# Design review: a nanobody against a flatworm C2 domain-containing protein

Target, a C2 domain-containing protein from Platyhelminthes (possibly one domain of it): MNVFVRVKVIEARQLQGANISPICKVNCYNQAKQTRVKNSSNSPYWGETFFFNFRVSPAVLMEQMIQFGVFNSRHLRSDALVGNFKFDLAIAYEEDGHCVLNKWLLLCDPEDTMSGPKGYLKMSIVILGPGDEPPSMKCTDDENEDIES

Starting nanobody, numbered sequentially along the chain: DVQLVESGGGSVQAGGSLRLSCAASGKTSNTNAMGWFRQAPGKEREGVAAGNTKTGKTYYADSVKGRFTVSLDNAENTVYLQMNSLKPEDTALYYCAALRQSSGDNLWNSIIDYWGQGTQVTVSS

Predicted starting complex, target first:
Amino acid sequence: MNVFVRVKVIEARQLQGANISPICKVNCYNQAKQTRVKNSSNSPYWGETFFFNFRVSPAVLMEQMIQFGVFNSRHLRSDALVGNFKFDLAIAYEEDGHCVLNKWLLLCDPEDTMSGPKGYLKMSIVILGPGDEPPSMKCTDDENEDIES
Amino acid sequence: DVQLVESGGGSVQAGGSLRLSCAASGKTSNTNAMGWFRQAPGKEREGVAAGNTKTGKTYYADSVKGRFTVSLDNAENTVYLQMNSLKPEDTALYYCAALRQSSGDNLWNSIIDYWGQGTQVTVSS
């Protein structure tokens, strides 16, 4: 089945760390996307949208995860993980309209489960399966189509 | 929709104890965890403790480990926070939250679905 996943990485708050320059990396079905870096902020606003397209059986779809990682982008060094969140695609697909909109995710250090939260990430996710109508008609504000002008 | 009602806040001397309660009502079909957050004056809201309602697994911030205990009463849809050895630094507005834990067994991988209105805890030295 052809699957379309739209992810909006909106903002983060209370990111742990001193003098960090956060970037959000999104991984889905061996496809990696990332936001622009935000310099010197523990509460970045990105507002960036990514699309993932892949073809899988329904059983494989229900086993897939999308992973959000917020990293500190460091000059001349590898990015350092601030906090992580793994999200089962099945959870979003089973929702009415196949979406999870404008929800805060609790970011954690997966290697130190005894530590507290590493920050919060606000995101939206929409999933289209085969035969589905575009989820934007169900899960987005329709007022935006005639604005700005 | 879900309503979360906190109670049990109040004033106490340093070293004292308080027990907070949060009763959930309404439809909670997608939530599988309950948690406590707090917001001190001039600070952002932070996670304190949480419990998964299906597995009973609990999570604590480093600053409260060994002093606070979360417990769940699934029959009453209520989460409790027992706060012992209270410090002035624990002074905050404490919020209950309904959470949706991804994968069903890891509390630090949670979506925050609903908030309560908060209950004030004040610890004087």
């Amino acid at each position: 089945m052809n699957v379309f996943v739209r992810v909006k990485v909106i903002e983060a708050r209370q990111l742990q760390g001193a003098n960090i320059s956060p970037i959000c990396k999104v991984n889905c079905y061996n496809q990696a996307k990332q936001t622009r870096v935000k310099n010197s902020s523990n509460s970045p606003y990105w507002g960036e949208t990514f699309f993932f397209n892949f073809r899988v059986s329904p059983a494989v779809l229900m086993e897939q995860m999308i992973q959000f990682g917020v990293f500190n982008s460091r000059h001349l060094r590898s990015d350092a993980l601030v906090g992580n969140f793994k999200f089962d695609l099945a959870i979003a697909y089973e929702e009415d309209g196949h979406c999870v909109l404008n929800k805060w995710l609790l970011l954690c250090d997966p290697e130190d489960t005894m530590s507290g939260p590493k920050g919060y990430l606000k995101m939206s996710i929409v999933i289209l399966g085969p035969g589905d109508e575009p989820p934007s008609m169900k899960c987005t504000d329709d007022e935006n189509e005639d604005i700005e002008s | 929709d879900v309503q979360l009602v906190e109670s049990g806040g109040g004033s106490v001397q340093a070293g004292g104890s308080l027990r907070l309660s949060c009763a959930a009502s309404g439809k909670t079909s997608n939530t599988n965890a309950m948690g406590w957050f707090r917001q001190a004056p001039g600070k952002e809201r932070e996670g304190v403790a949480a419990g998964n309602t299906k597995t009973g697994k609990t999570y604590y911030a480093d600053s409260v480990k060994g002093r606070f205990t979360v417990s769940l009463d699934n029959a009453e849809n209520t989460v409790y926070l027992q706060m012992n050895s209270l410090k002035p630094e624990d002074t905050a507005l404490y919020y209950c939250a309904a959470l949706r834990q991804s994968s069903g067994d890891n509390l630090w991988n949670s979506i925050i679905d609903y908030w309560g209105q908060g209950t004030q805890v004040t610890v004087s030295s």

All structures and outcomes here are computed predictions, untested by experiment.

## CDR3 along the target's strands

Round 1 made three changes in the binder's CDR3: S102->W, W108->I and I111->L. S102 had rested on target F85 and hydrogen-bonded to the backbone of target K86 and D88. W108 had only grazed the target, while I111 had sat against target F87, K103 and L105. In the prediction, this mutant looked like a large step backward. No reliable pose emerged, and the loss could not be assigned to any one change.

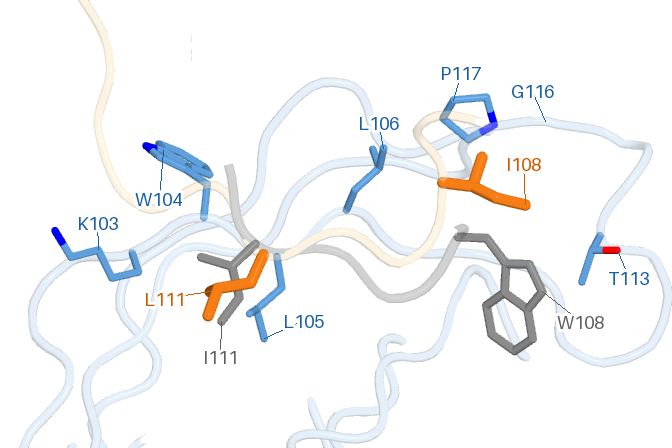
Binder I111->L and W108->I, with old side chains gray, new ones orange, and target residues including K103, L105 and T113 blue. These views use one predicted model apiece and draw its polar contacts as dashes; only those that persist from model to model count as bonds in the text.

Round 2 tried S102->K alone, replacing the serine beside target F85, K86 and D88. Set against the running best, still the starting design, its predicted binding was inferior. The lysine only brushed target M65, K86 and D88, and binder F37 lost contact with target Y120. A long side chain probably could not reproduce serine's close fit against the backbone.

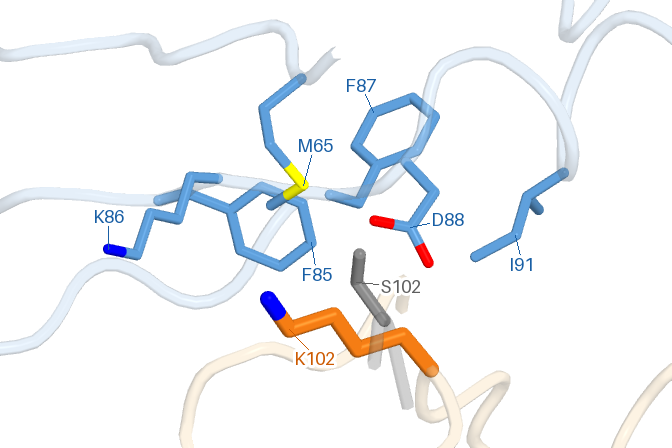
Binder S102->K with target M65, F85, K86 and D88.

Round 3 combined N30->S in CDR1 with S102->G and S110->L in CDR3. N30 had hydrogen-bonded to target E95, S102 had bonded to the target's backbone, and S110 had paired backbone to backbone with target L106. The predicted effect was favorable, and all three changes were carried forward. S30 kept its bond, and L110 added side-chain packing against target L106. G102 made little contact, but neighboring S103 now bonded to the backbone of target K86 and D88. Glycine may have let the loop settle closer, though no change was isolated.

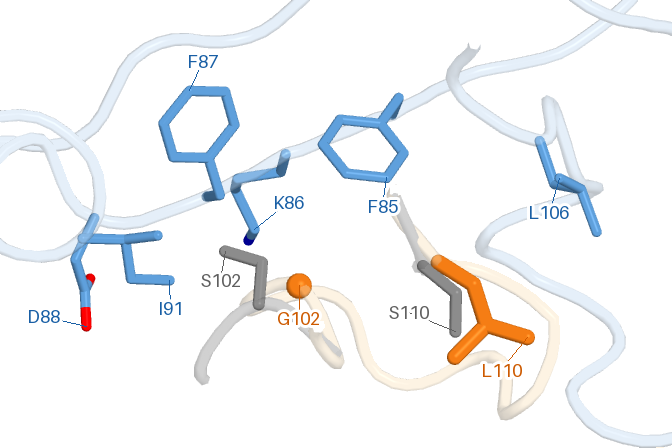
Binder S110->L and S102->G with target F85, K86, D88 and L106.

Round 4 tested L110->V, shortening the leucine that lay against target L106. Judged against the running best, the effect on computed binding was neutral, and leucine stayed. Valine kept both the backbone bond and the packing, although binder S103 lost some contacts. Either aliphatic side chain seemed sufficient here.

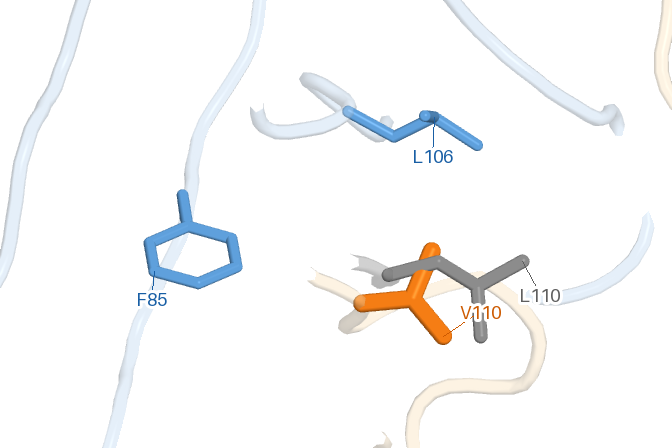
Binder L110->V with target F85 and L106.

## The middle of CDR3 and the patch around target F87

Round 5 introduced D105->E, at a CDR3 residue that had only skimmed target T113. With it in place, predicted binding was stronger than for the running best, and the change was kept. The glutamate was just as loosely engaged, but binder L107 gained a backbone bond to target T113. The benefit may have come indirectly, through the shape of the loop.

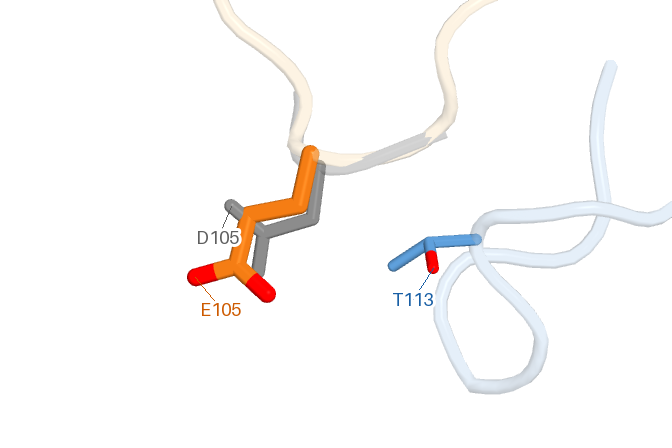
Binder D105->E with target T113.

Round 6 brought together W108->F, L110->F and I111->Y. W108 had leaned on target G116 and P117, L110 on target L106, and I111 on target F85, F87, K103 and L105. In this variant, the binder's modelled hold on the target was far weaker. It could not be placed with confidence. Aromatic rings at 110 and 111 may have crowded the strand pairing, but the three effects could not be separated.

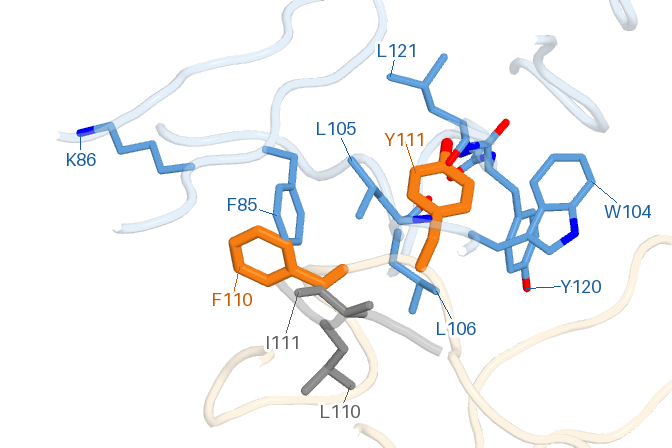
Binder I111->Y and L110->F, laid onto the earlier design's pose, with target F85, W104, L105 and L106.

Round 7 made the change G102->F, where the glycine had scarcely met target F85 and K86. As predicted by computation, the mutant looked like a major step backward. The ring reached target F85, F87 and I91, but binder S103 lost its backbone bond to target K86 and its packing against target K86 and F87. The new hydrophobic contacts apparently came at the cost of displacing a more useful neighbor.

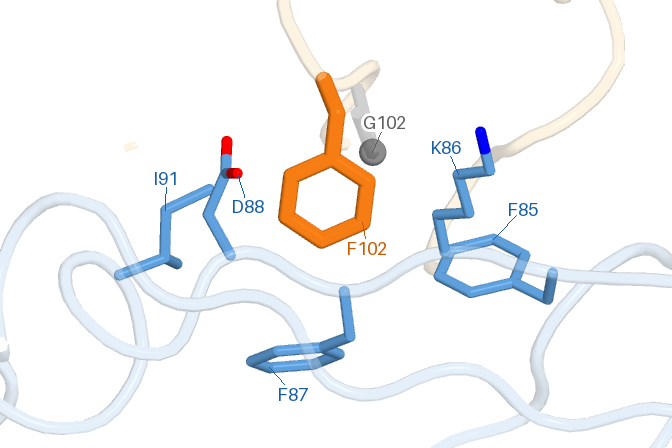
Binder G102->F with target F85, K86, F87 and I91.

Round 8 combined G102->Y, S103->R and L107->W. G102 had made little contact, S103 had engaged target M65 and K86 through D88, and L107 had shared a backbone bond with target T113. Compared with the running best, the variant's computed binding was far inferior. Y102 lay against target F87 and I91, and R103 formed a salt bridge with target D88, but W107 found no steady partner. The serine's hydrogen bonds were gone, as were those from binder N106 to target D109 and D112. Together these losses probably outweighed the salt bridge.

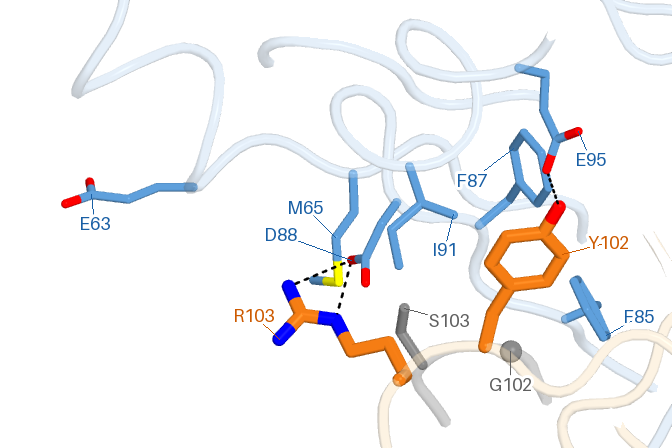
Binder S103->R and G102->Y with target M65, F87, D88 and I91.

Round 9 tried I111->V, trimming one carbon from the side chain nestled among target F85, F87, K103 and L105. The prediction was strongly unfavorable. With no dependable pose, there were no new contacts to explain it. Isoleucine's fuller fit may have mattered, at least in this version of the loop.

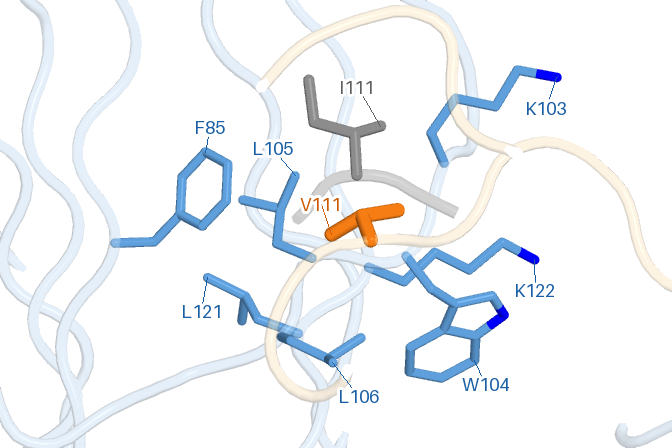
Binder I111->V, laid onto the earlier design's pose, with target F85, K103 and L105.

## Around target K86, L106 and T113

Round 10 tested N106->G. This CDR3 asparagine had rested against target C108 and T113 and hydrogen-bonded to target D109, D112 and S115, mostly through their backbone. Relative to the running best, the effect on predicted binding was a large reduction. Glycine kept only a faint contact with target T113, suggesting that the amide had been fastening the binder to this target loop.

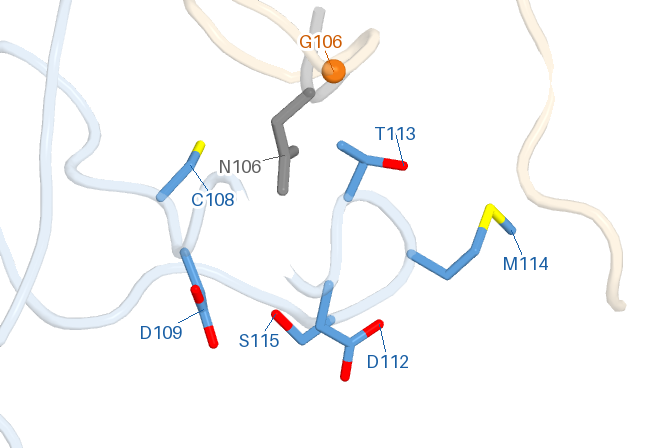
Binder N106->G with target C108, D109, D112, T113 and S115.

Round 11 introduced L110->W, enlarging the residue that sat against target L106. With tryptophan in place, modelled binding was weaker than for the running best. The backbone bond survived but the packing did not, and binder I111 lost contact with target K103. The ring was probably too bulky to lie where leucine and valine had.

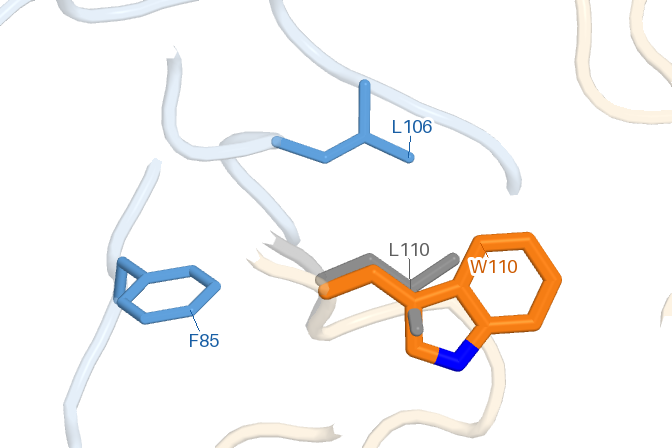
Binder L110->W with target F85 and L106.

Round 12 made the change G104->A, at a CDR3 glycine that had merely brushed target K86. The binder's predicted hold on the target was much weaker. Alanine made no lasting contact, the pose shifted, and binder S103 lost its backbone bond to target K86. Glycine may have allowed a loop conformation that kept S103 seated.

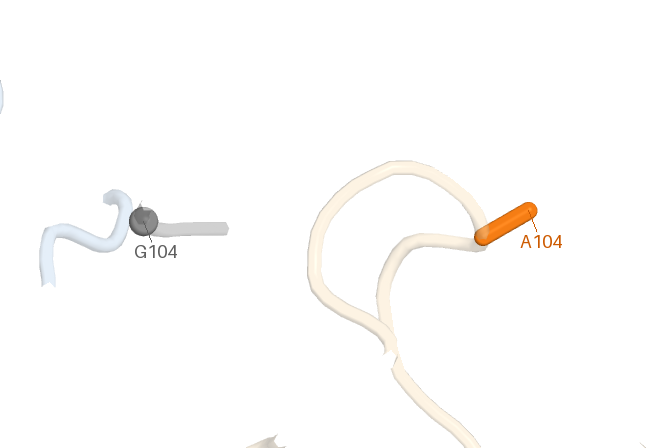
Binder G104->A, with the old binder laid onto the new pose and no target residue close enough to draw.

Round 13 tried L110->D, replacing the leucine beside target L106 with an acid. The modelled mutant looked like a big step backward. No trustworthy pose was found. Since serine had been tolerated here, the likely problem was placing a charge against a hydrophobic side chain.

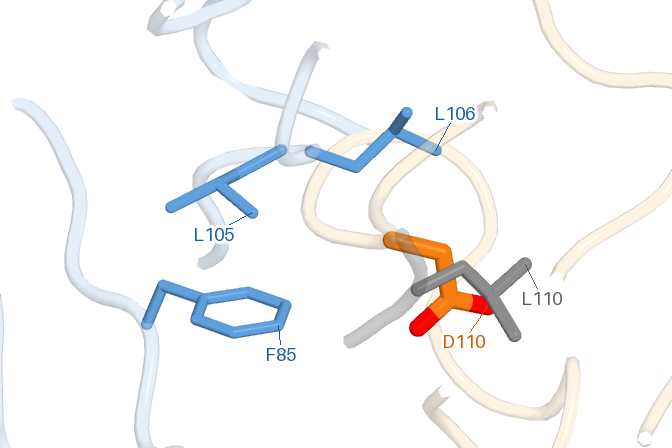
Binder L110->D, laid onto the earlier design's pose, with target F85, L105 and L106.

## The base of CDR3 and the loop's polar contacts

Round 14 tested D113->Y near the end of CDR3, where the aspartate's backbone had hydrogen-bonded to target K103. Set against the running best, the variant's predicted binding was superior, and the change was carried forward. Tyrosine lay along target K103 and hydrogen-bonded to target E95. Binder R100 gained contact with target I91 and a salt bridge to target E94, while binder L107 lost its bond to target T113. A neutral, polar ring plausibly suited these nearby glutamates better than another acid did.

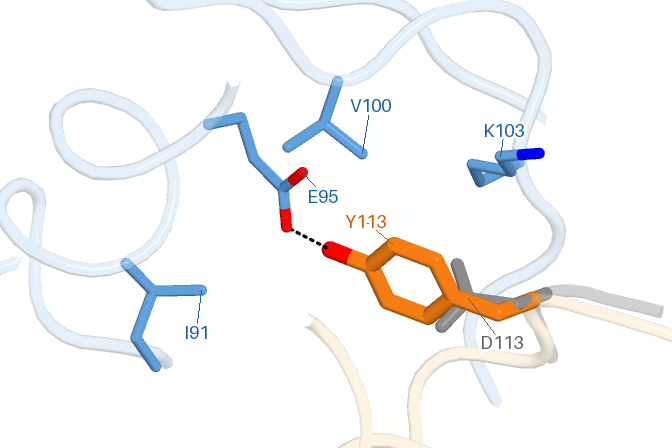
Binder D113->Y with target I91, E95, V100 and K103.

Round 15 introduced N106->F, replacing the amide bonded to target D109, D112 and S115. The computed effect was unfavorable. The ring contacted target K86, C108, P110 and T113 but could not supply those hydrogen bonds, and binder S103 loosened. The packing, along with a new salt bridge from binder E105 to target K86, seemed to compensate only in part.

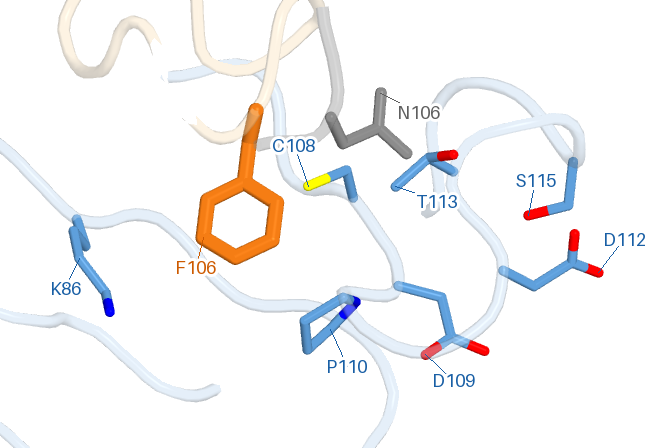
Binder N106->F with target K86, C108, P110 and T113.

Round 16 combined R100->T, G104->E and I111->V. R100 had engaged target I91 and E94, G104 had grazed target K86, and I111 had sat against target F85, K103 and L105. Judged against the running best, the effect on modelled binding was a reduction. T100 lost the salt bridge, E104 hardly reached target D88, and binder S103 again lost its backbone bond to target K86. V111, however, stayed in its hydrophobic patch. The contacts did not explain why valine held a pose here but not in round 9, and no single change could be blamed.

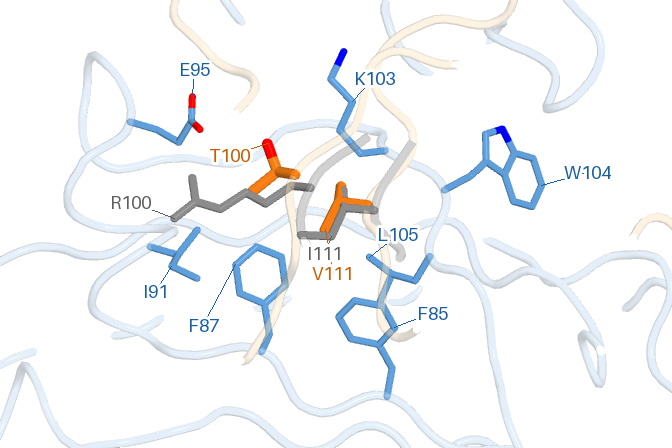
Binder I111->V and R100->T with target F85, I91, E95, K103 and L105.

Round 17 tried N106->R, again at the asparagine bonded into the target's D109 to S115 loop. With arginine in place, predicted binding was far weaker than for the running best. It lay against target K86, bringing positive charges together, and the loop bonds were lost. Binder R45 also lost its bonds to target Q14 and Y120. Repulsion probably compounded the loss of the amide.

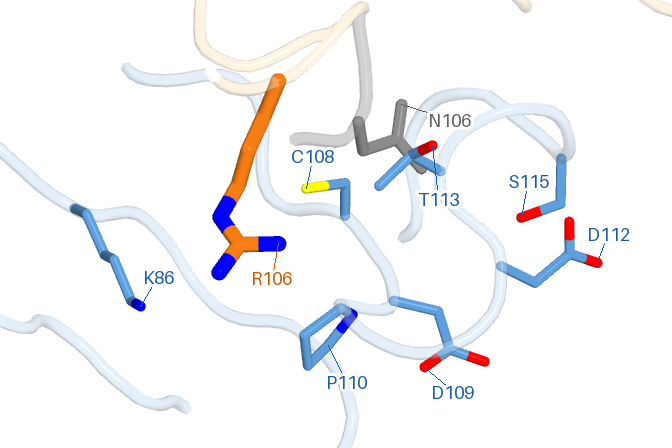
Binder N106->R with target K86, D109, D112 and S115.

Round 18 brought together S103->E, N109->Y and I112->V. S103 had bonded to target K86 and D88, N109 had rested on target F85, and I112 had contacted target W104, L106 and Y120. In this variant, the binder's computed hold on the target was weaker. Y109 added contacts with target N84 and C108, but E103 put a negative charge near target D88, and V112 kept only its backbone bond to target W104. Repulsion and lost packing were both plausible causes.

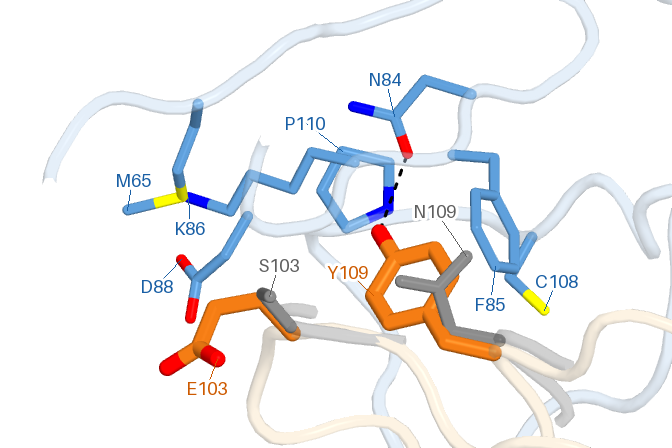
Binder S103->E and N109->Y with target N84, F85, K86 and D88.

## The whole interface

The best design came from round 14. It carried N30->S, S102->G, D105->E, S110->L and D113->Y, and was predicted to bind far better than the start, with a confidently modelled interface.

Final design: DVQLVESGGGSVQAGGSLRLSCAASGKTSSTNAMGWFRQAPGKEREGVAAGNTKTGKTYYADSVKGRFTVSLDNAENTVYLQMNSLKPEDTALYYCAALRQGSGENLWNLIIYYWGQGTQVTVSS

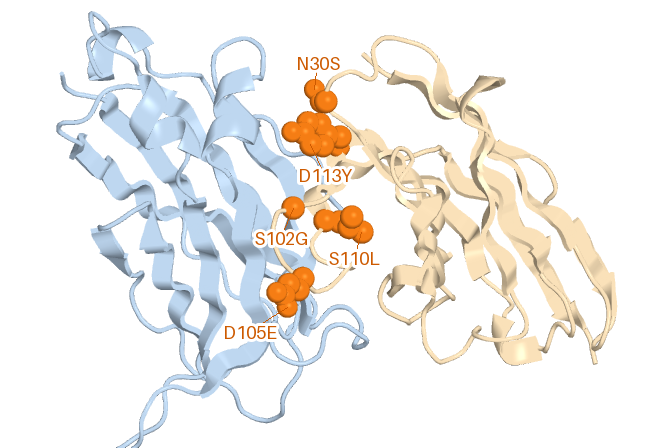
The final complex, with the target pale blue, the binder pale orange, and side chains that differ from the start as orange spheres.

The predictions favored a CDR3 that paired its backbone with target W104 and L106 and covered the nearby surface with aliphatic side chains: leucine or valine at binder position 110, isoleucine at 111 and, less certainly, isoleucine at 112. They also favored small polar residues able to reach the target's backbone, namely N106 and a serine at 103 flanked by glycines. Glutamate at 105 and tyrosine at 113 each helped as single changes, and the latter came with a salt bridge from binder R100 to target E94.

They disfavored bulk at binder position 102, tryptophan or aspartate at 110, and every replacement tried for G104, N106 or I111. Like charges near target K86 or D88 also accompanied losses. Above all, new side-chain contacts did not pay when they cost the hydrogen bonds made by binder S103 or N106.